The target was a HicB family protein from Pseudomonadota.

Target sequence: MSYLKYKGYLGTIEPDLETGELFGKLAFIRDLVTYAAETLKALEIAFQQSVDGYLEACAEVNKQPDQPFKGTFNVRISPELHRKAVLAASGHSLNAFVSDAIQEKLMRLGV

Starting minibinder sequence: SRARSVSMPIIDVEPGRVRIFAADGRDPRRRPTEVARLRAREGQSLEALAEEAVRRAREIAREILAQ

Co-folded model of the target and the binder:
């Protein structure tokens, strides 16, 4: 649904029916980072603080912070489409060709 | 007065070990501090450890918010 956004991280907004407070977590990463607050305004602040605190806690333990959307992902496409993409990239990396294609699609959608 | 808040990073430092940090959102100058460590018991899956860590973090957060 809607996500809070800060420094490239996304955060959820979840009611805690047991306490009546608001809860959330950073989305699309493997590490678990949670935050809680009594109001929506305080939850947004808690979310931003959770991102900053996550980065700081990772540094304390010498861990590379997880990033959502690292720019690497697996796709499955038909062998025919794969062949055409490789041939059309002609002297350029397949990664660059795919990146350009995604950018063109996003521009066509107004994103 | 300001509404209370808390943040709880749960950092997987290596397979089968997590550390839970906490920061009180009312004091932005306070650095996150480690408040718990969990280690997988013999036979416990990493998924089960993660679930336990989230439950423990929620308990600690509720205690902090109640202060």
């Amino acid at each position: 649904m809607s996500y809070l956004k800060y420094k490239g991280y996304l955060g959820t907004i979840e009611p805690d029916l047991e306490t009546g407070e608001l809860f959330g977590k950073l989305a699309f990463i493997r590490d678990l980072v949670t935050y809680a607050a009594e109001t929506l305004k305080a939850l947004e602040i808690a979310f931003q603080q959770s991102v900053d605190g996550y980065l700081e806690a990772c540094a304390e333990v010498n861990k590379q912070p997880d990033q959502p959307f690292k720019g690497t992902f697996n796709v499955r496409i038909s062998p025919e489409l794969h062949r055409k993409a490789v041939l059309a990239a002609s002297g350029h990396s397949l990664n660059a060709f795919v990146s350009d294609a995604i950018q063109e699609k996003l521009m066509r959608l107004g994103v | 007065s300001r509404a209370r808040s808390v943040s709880m990073p749960i950092i997987d430092v290596e397979p089968g070990r997590v550390r839970i940090f906490a920061a009180d959102g009312r004091d932005p100058r306070r650095r996150p501090t480690e408040v718990a460590r969990l280690r997988a018991r013999e036979g416990q899956s990493l998924e089960a450890l993660a679930e336990e860590a989230v439950r423990r973090a929620r308990e600690i957060a509720r205690e902090i918010l109640a202060q």

All structures and changes in binding described here were predicted by computation, and none was measured.

## Round 1: M8L and R31H

In the M8L/R31H variant of the binder, predicted recognition of the target was poorer. M8, in the binder's first strand, had packed against target T34 and hydrogen-bonded to its backbone, while loop residue R31 only grazed target E56. The variant had no reliable modelled pose, so the cause was unclear, and the starting design remained the current lead.

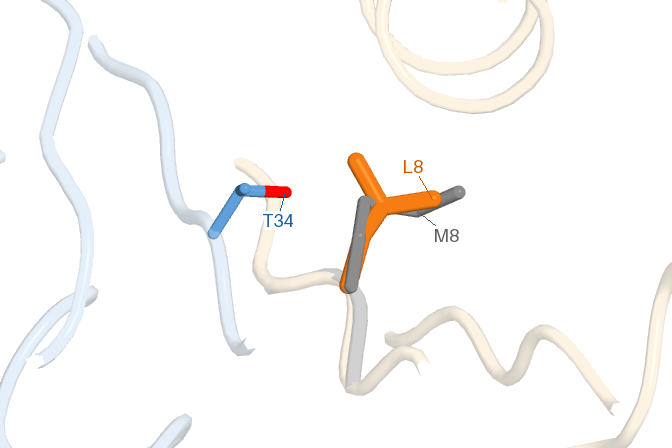
M8L is shown beside target T34, with the old side chain gray, the new one orange and target residues blue. Here and below, any dashes link polar atoms that lie close in one sampled model; the discussion ignores those that don't recur across predictions.

## Round 2: M8V, V13M and A23F

With M8V, V13M and A23F, the binder likely ranked below the current lead. Besides shortening M8, these mutations lengthened V13, which had rested on target V61, and put a ring on the second strand where A23 had made no steady contact. Again, no dependable pose emerged to distinguish their effects.

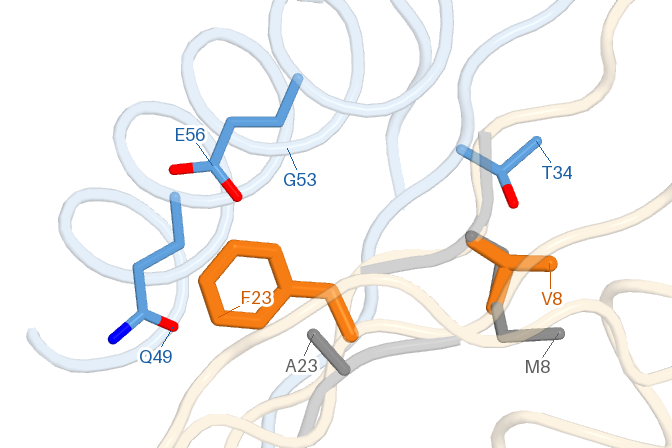
M8V and A23F are shown with target T34, Q49, G53 and E56.

## Round 3: F21Y and R62N

F21Y and R62N together weakened predicted binding. F21, on the binder's second strand, had packed against target A57, and R62, on its helix, had touched target T19 and formed a salt bridge with target E18. Asparagine lacks the charge for that bridge, but the uncertain pose left the explanation open.

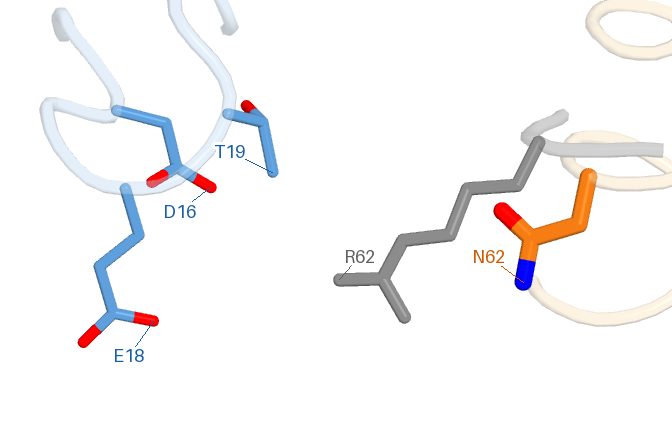
R62N is shown near target D16, E18 and T19.

## Round 4: R19Q and L65D

In the R19Q/L65D variant, predicted recognition was far poorer. Binder R19 had lain against target V61, and L65, on the binder's helix, had brushed target E21, A36 and E38. An aspartate near those glutamates might have been repelled, though no trustworthy pose supported this and R19Q could also have contributed.

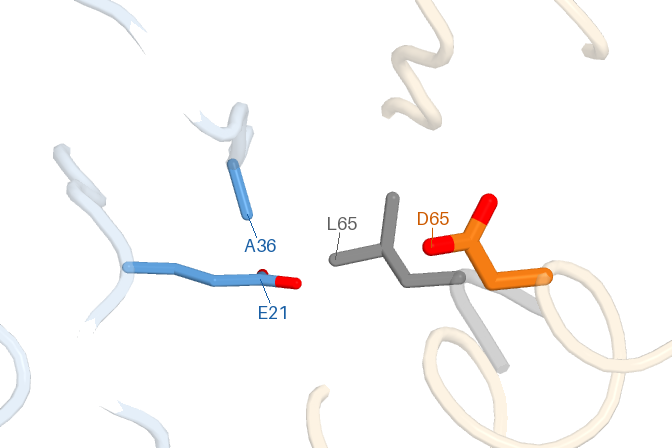
L65D is shown beside target E21 and A36.

## Round 5: D12A

With D12A, the binder likely ranked far below the current lead. D12, in the first strand, had hydrogen-bonded to target D31 and K63 through its backbone. Alanine keeps those backbone atoms, and the variant could not be placed with confidence, so the contacts did not explain the drop.

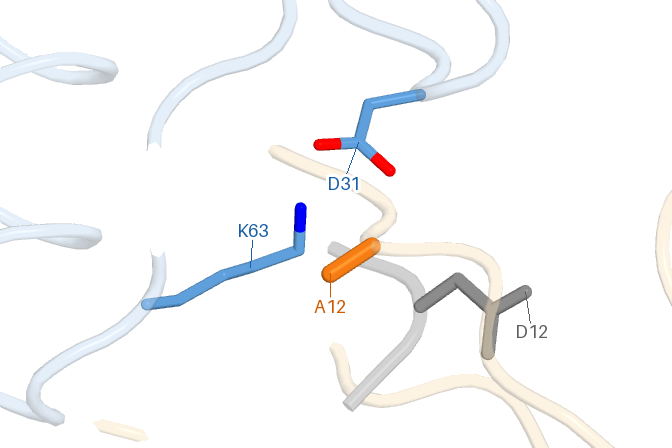
D12A is shown with target D31 and K63.

## Round 6: S7T

S7T weakened predicted binding. Binder S7 had packed against S50 on the target's helix. Threonine keeps the hydroxyl and adds only a methyl group, yet the pose became uncertain, with no evident reason. The starting design was still the current lead.

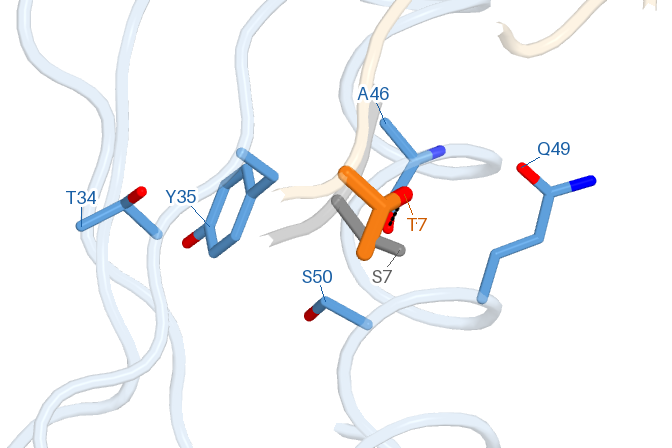
S7T is shown among target T34, Y35, A46, Q49 and S50.

## Round 7: P9I, D12P and V18A

In the P9I/D12P/V18A variant, predicted recognition was better, and it became the current lead. Binder P9 had packed only against target Y54, whereas I9 also reached V33 and G53, spanning the target's strand and helix. Isoleucine suits both a strand and a nonpolar pocket, making it a plausible contributor, although it was not tested alone.

Binder P12 gave up the hydrogen bonds to target D31 and K63, so these were evidently dispensable here, and position 18 still made no steady contact. Binder I11 traded target Y54 for C58 and V61, S7 bonded to the backbone of target A46, and R58 left target F23.

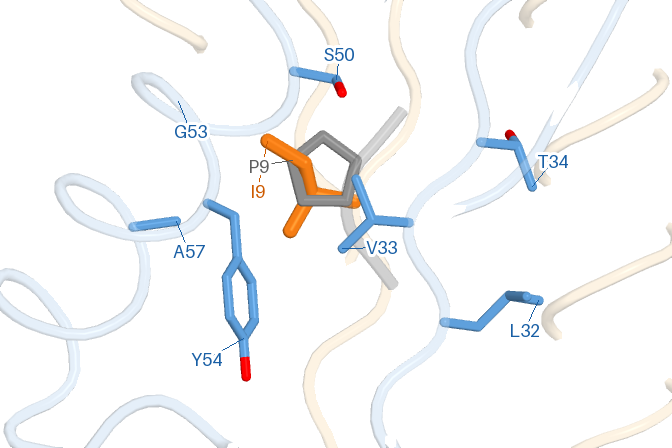
P9I is shown with target V33, G53, Y54 and their neighbors.

## Round 8: V13W, V54Y and L65K

With V13W, V54Y and L65K, the binder likely ranked below the current lead. W13 still packed against target V61, Y54 on the binder's helix still met target L32, and K65 gained a salt bridge with target E21. However, binder I11 lost target V61, perhaps because the bulkier residues disturbed the fit.

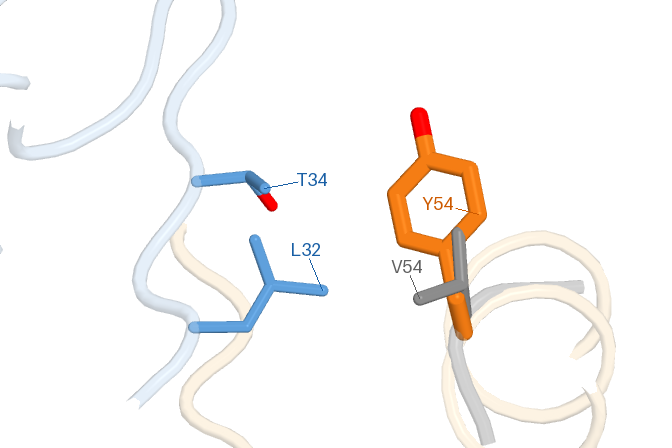
V54Y is shown beside target L32 and T34.

## Round 9: R4Y, S5F and R19V

R4Y, S5F and R19V greatly weakened predicted binding. Binder loop residue R4 had packed against target E38 and held it through backbone hydrogen bonds, but Y4 merely skimmed target A36 and A37. F5 shifted from target A37 to A36 and Q49, while V19 lost the arginine's salt bridge with target E60 and most of its contact with V61. Binder V6 and S7 also lost their bonds to the backbones of target A36 and A46, suggesting that this end of the strand had peeled away.

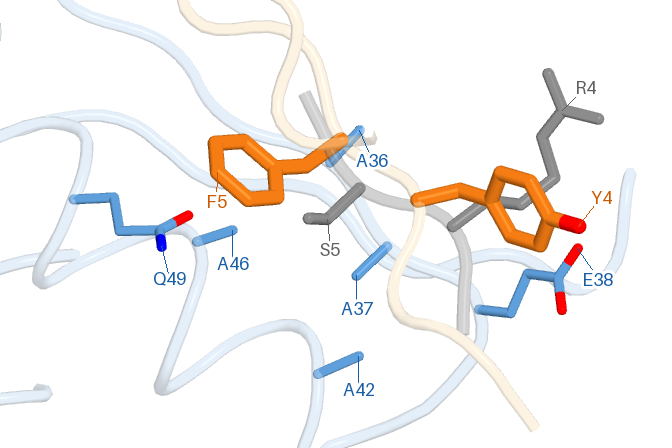
S5F and R4Y are shown with target A36, A37, E38 and Q49.

## Round 10: S7T and I10V

In the S7T/I10V variant, predicted recognition was better, making it the current lead. Binder T7 stayed against target S50 but dropped the bond to target A46. V10 kept the backbone pairing and packing with target L32, and binder I9 gained target A57. Since S7T alone had fared worse in round 6, either I10V supplied the gain or threonine's effect depended on the surrounding mutations.

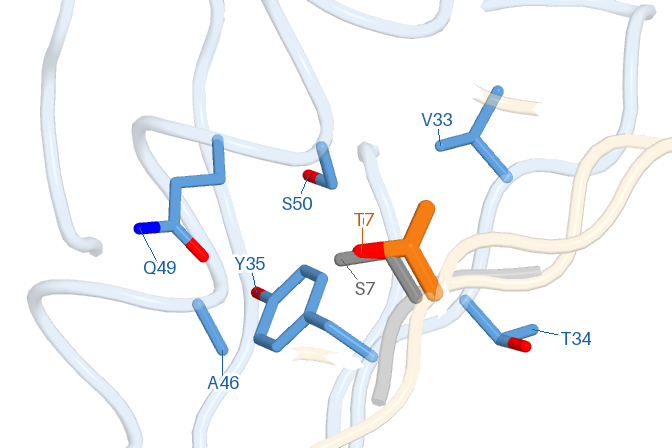
S7T is shown with target Y35, A46, Q49 and S50.

## Round 11: R4A and F21K

With R4A and F21K, the binder likely ranked far below the current lead. A4 retained only the backbone pairing with target E38. Binder F21 had covered target A57, E60 and V61, whereas K21 offered just a salt bridge to E60. Binder I9 lost target A57, and I11 lost target C58 and V61. New contacts from binder T7, M8 and R31 to target A46, T34 and E56, respectively, apparently could not offset the lost packing.

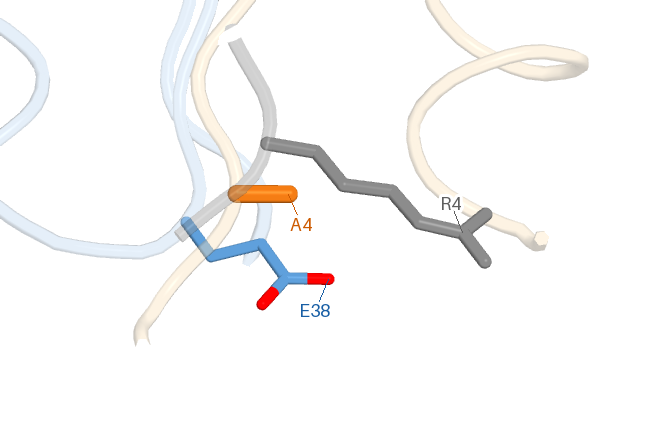
R4A is shown beside target E38.

## Round 12: L65M

L65M strengthened predicted binding and was carried into the current lead. Binder L65 had only brushed target E21 and A36, while M65 packed against target A37. Methionine's longer, flexible side chain probably let the binder's helix reach the target's strand without introducing a charge.

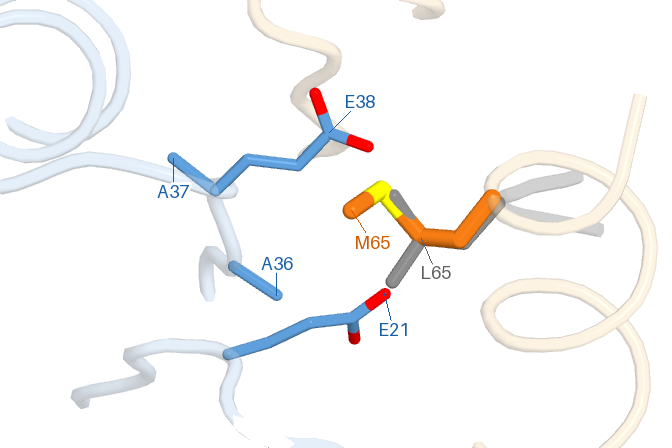
L65M is shown with target E21, A36, A37 and E38.

## Round 13: R4K

In the R4K variant, predicted recognition was intact, and the current lead stayed unchanged. Lysine reproduced arginine's packing and backbone hydrogen bonds with target E38. A long, positively charged side chain of either kind therefore seemed to suit this acidic spot.

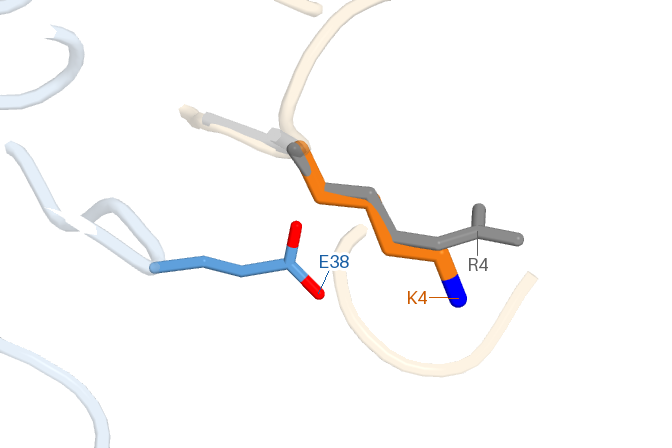
R4K is shown beside target E38.

## Round 14: R4H, V13K and R30S

With R4H, V13K and R30S, the binder likely ranked far below the current lead. H4 lost the hold on target E38, K13 left target V61, and loop residue S30 gave up the arginine's packing on target Q49. Binder S5, I9 and I11 also lost target A37, A57 and C58, respectively. The loosening ran along the whole strand and could not be assigned to one mutation.

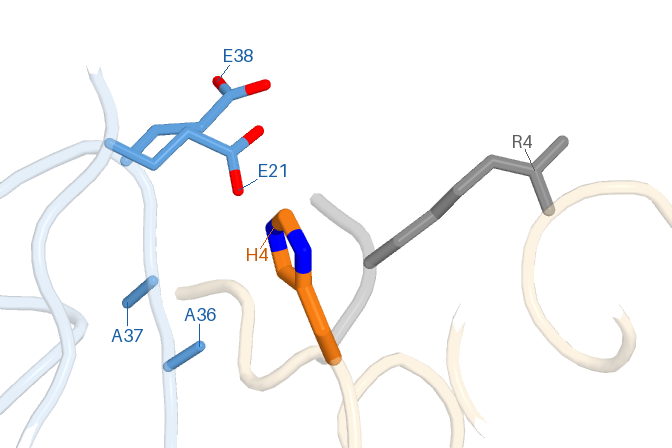
R4H is shown near target E21, A36, A37 and E38, with the old binder laid onto the new pose.

## Round 15: V13K

V13K alone greatly weakened predicted binding. Binder V13 had packed against target V61, but lysine made no steady contact, probably because its charged tip favored water over that nonpolar patch. This mutation could thus have accounted for much of the previous round's loss, without clearing the other two.

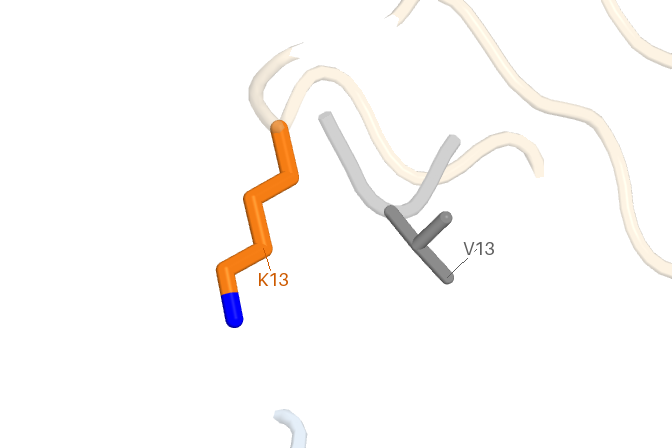
V13K is shown with the old binder laid onto the new pose and no target residue close enough to draw.

## Round 16: A23I

In the A23I variant, predicted recognition was better, and it became the current lead. Unlike alanine, I23 just reached target Q49 and G53, and binder T7 gained a hydrogen bond to target S50. The new contact was so light that some of the benefit may have come from isoleucine steadying the binder's second strand.

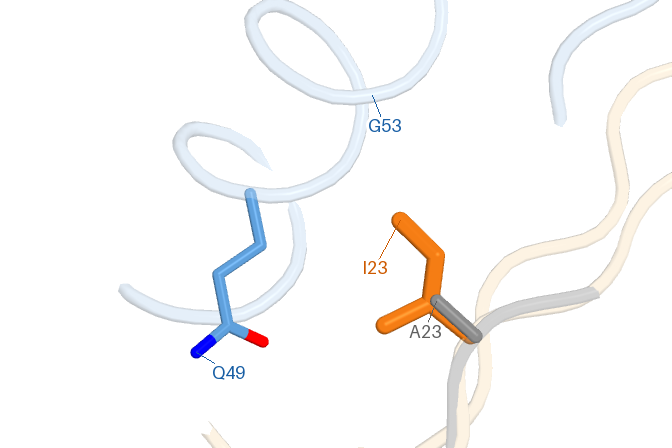
A23I is shown near target Q49 and G53.

## Round 17: S5L and I9H

With S5L and I9H, the binder likely ranked far below the current lead. Binder S5 had fitted against target A37, and I9 against target V33, G53 and Y54. A polar histidine may have suited that pocket poorly, but without a credible pose, crowding by leucine was also possible.

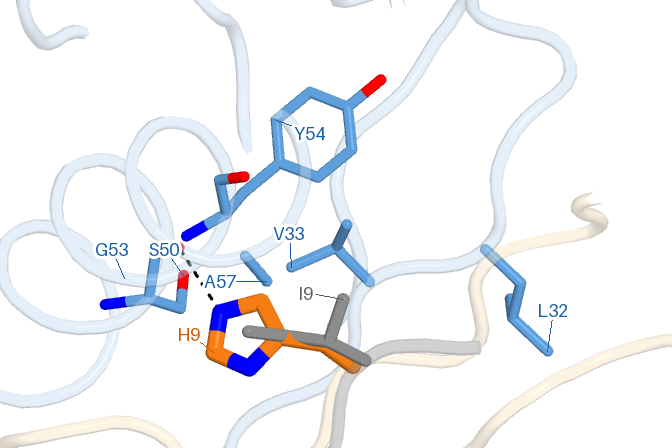
I9H is shown with target V33, G53, Y54 and A57.

## Round 18: V10R and P32H

V10R and P32H greatly weakened predicted binding. R10 kept the backbone pairing with target L32 but lost the packing. In the binder's loop, H32 stayed on target E56 and A57 and hydrogen-bonded to E60, but left G53, which proline had covered. Binder I11 also lost target V61. Once more, a new polar contact seemed a poor exchange for close packing.

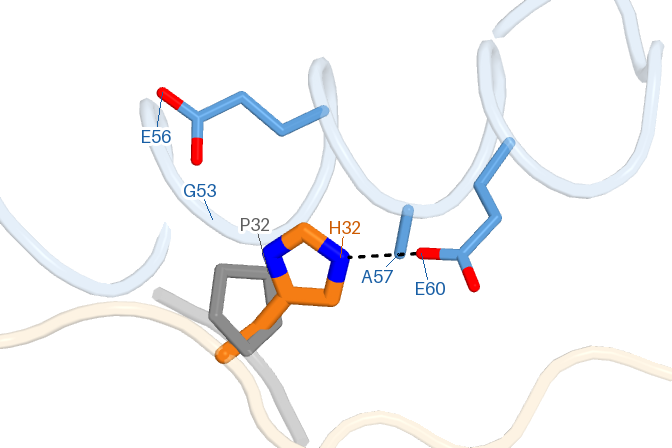
P32H is shown with target G53, E56, A57 and E60.

## What the target wants from a binder

The best design was the lead from round 16, carrying S7T, P9I, I10V, D12P, V18A, A23I and L65M. It was predicted to bind far better than the starting design, with a confidently modelled interface.

Final sequence: SRARSVTMIVIPVEPGRARIFAIDGRDPRRRPTEVARLRAREGQSLEALAEEAVRRAREIAREIMAQ

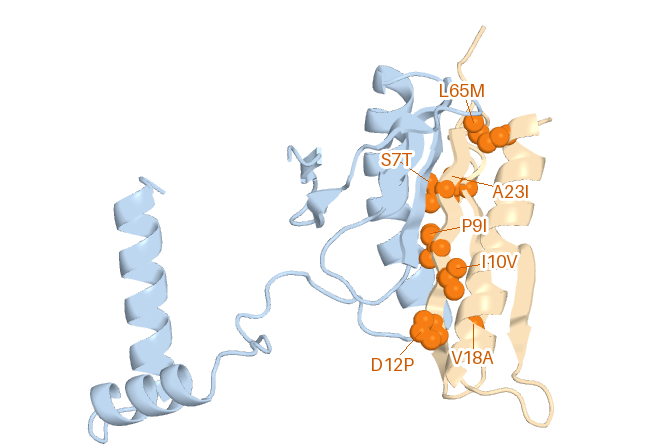
The whole final complex is shown with the target pale blue, the binder pale orange and side chains that differ from the start as orange spheres.

The predictions favored a binder strand whose positions 4, 6, 8 and 10 paired with the backbones of target E38, A36, T34 and L32. Arginine or lysine suited position 4, and the best design had small polar residues at 5 and 7, against target A37 and S50.

They also favored nonpolar cover for the target's helix from G53 to V61, supplied by binder I9, I11, V13, F21 and P32 and flanked by R19 and I23. Binder V10 and V54 packed on target L32, and methionine was preferred to leucine at binder position 65, near target A37.

The clearest mutations to avoid were V13K and, in the starting design, D12A. Combinations that put charged or polar groups at binder positions 9, 10, 21 or 32, or rings at 4 and 5, also fared poorly, though individual blame was uncertain. Throughout, new salt bridges did not rescue the predicted binding of variants that had lost nonpolar packing.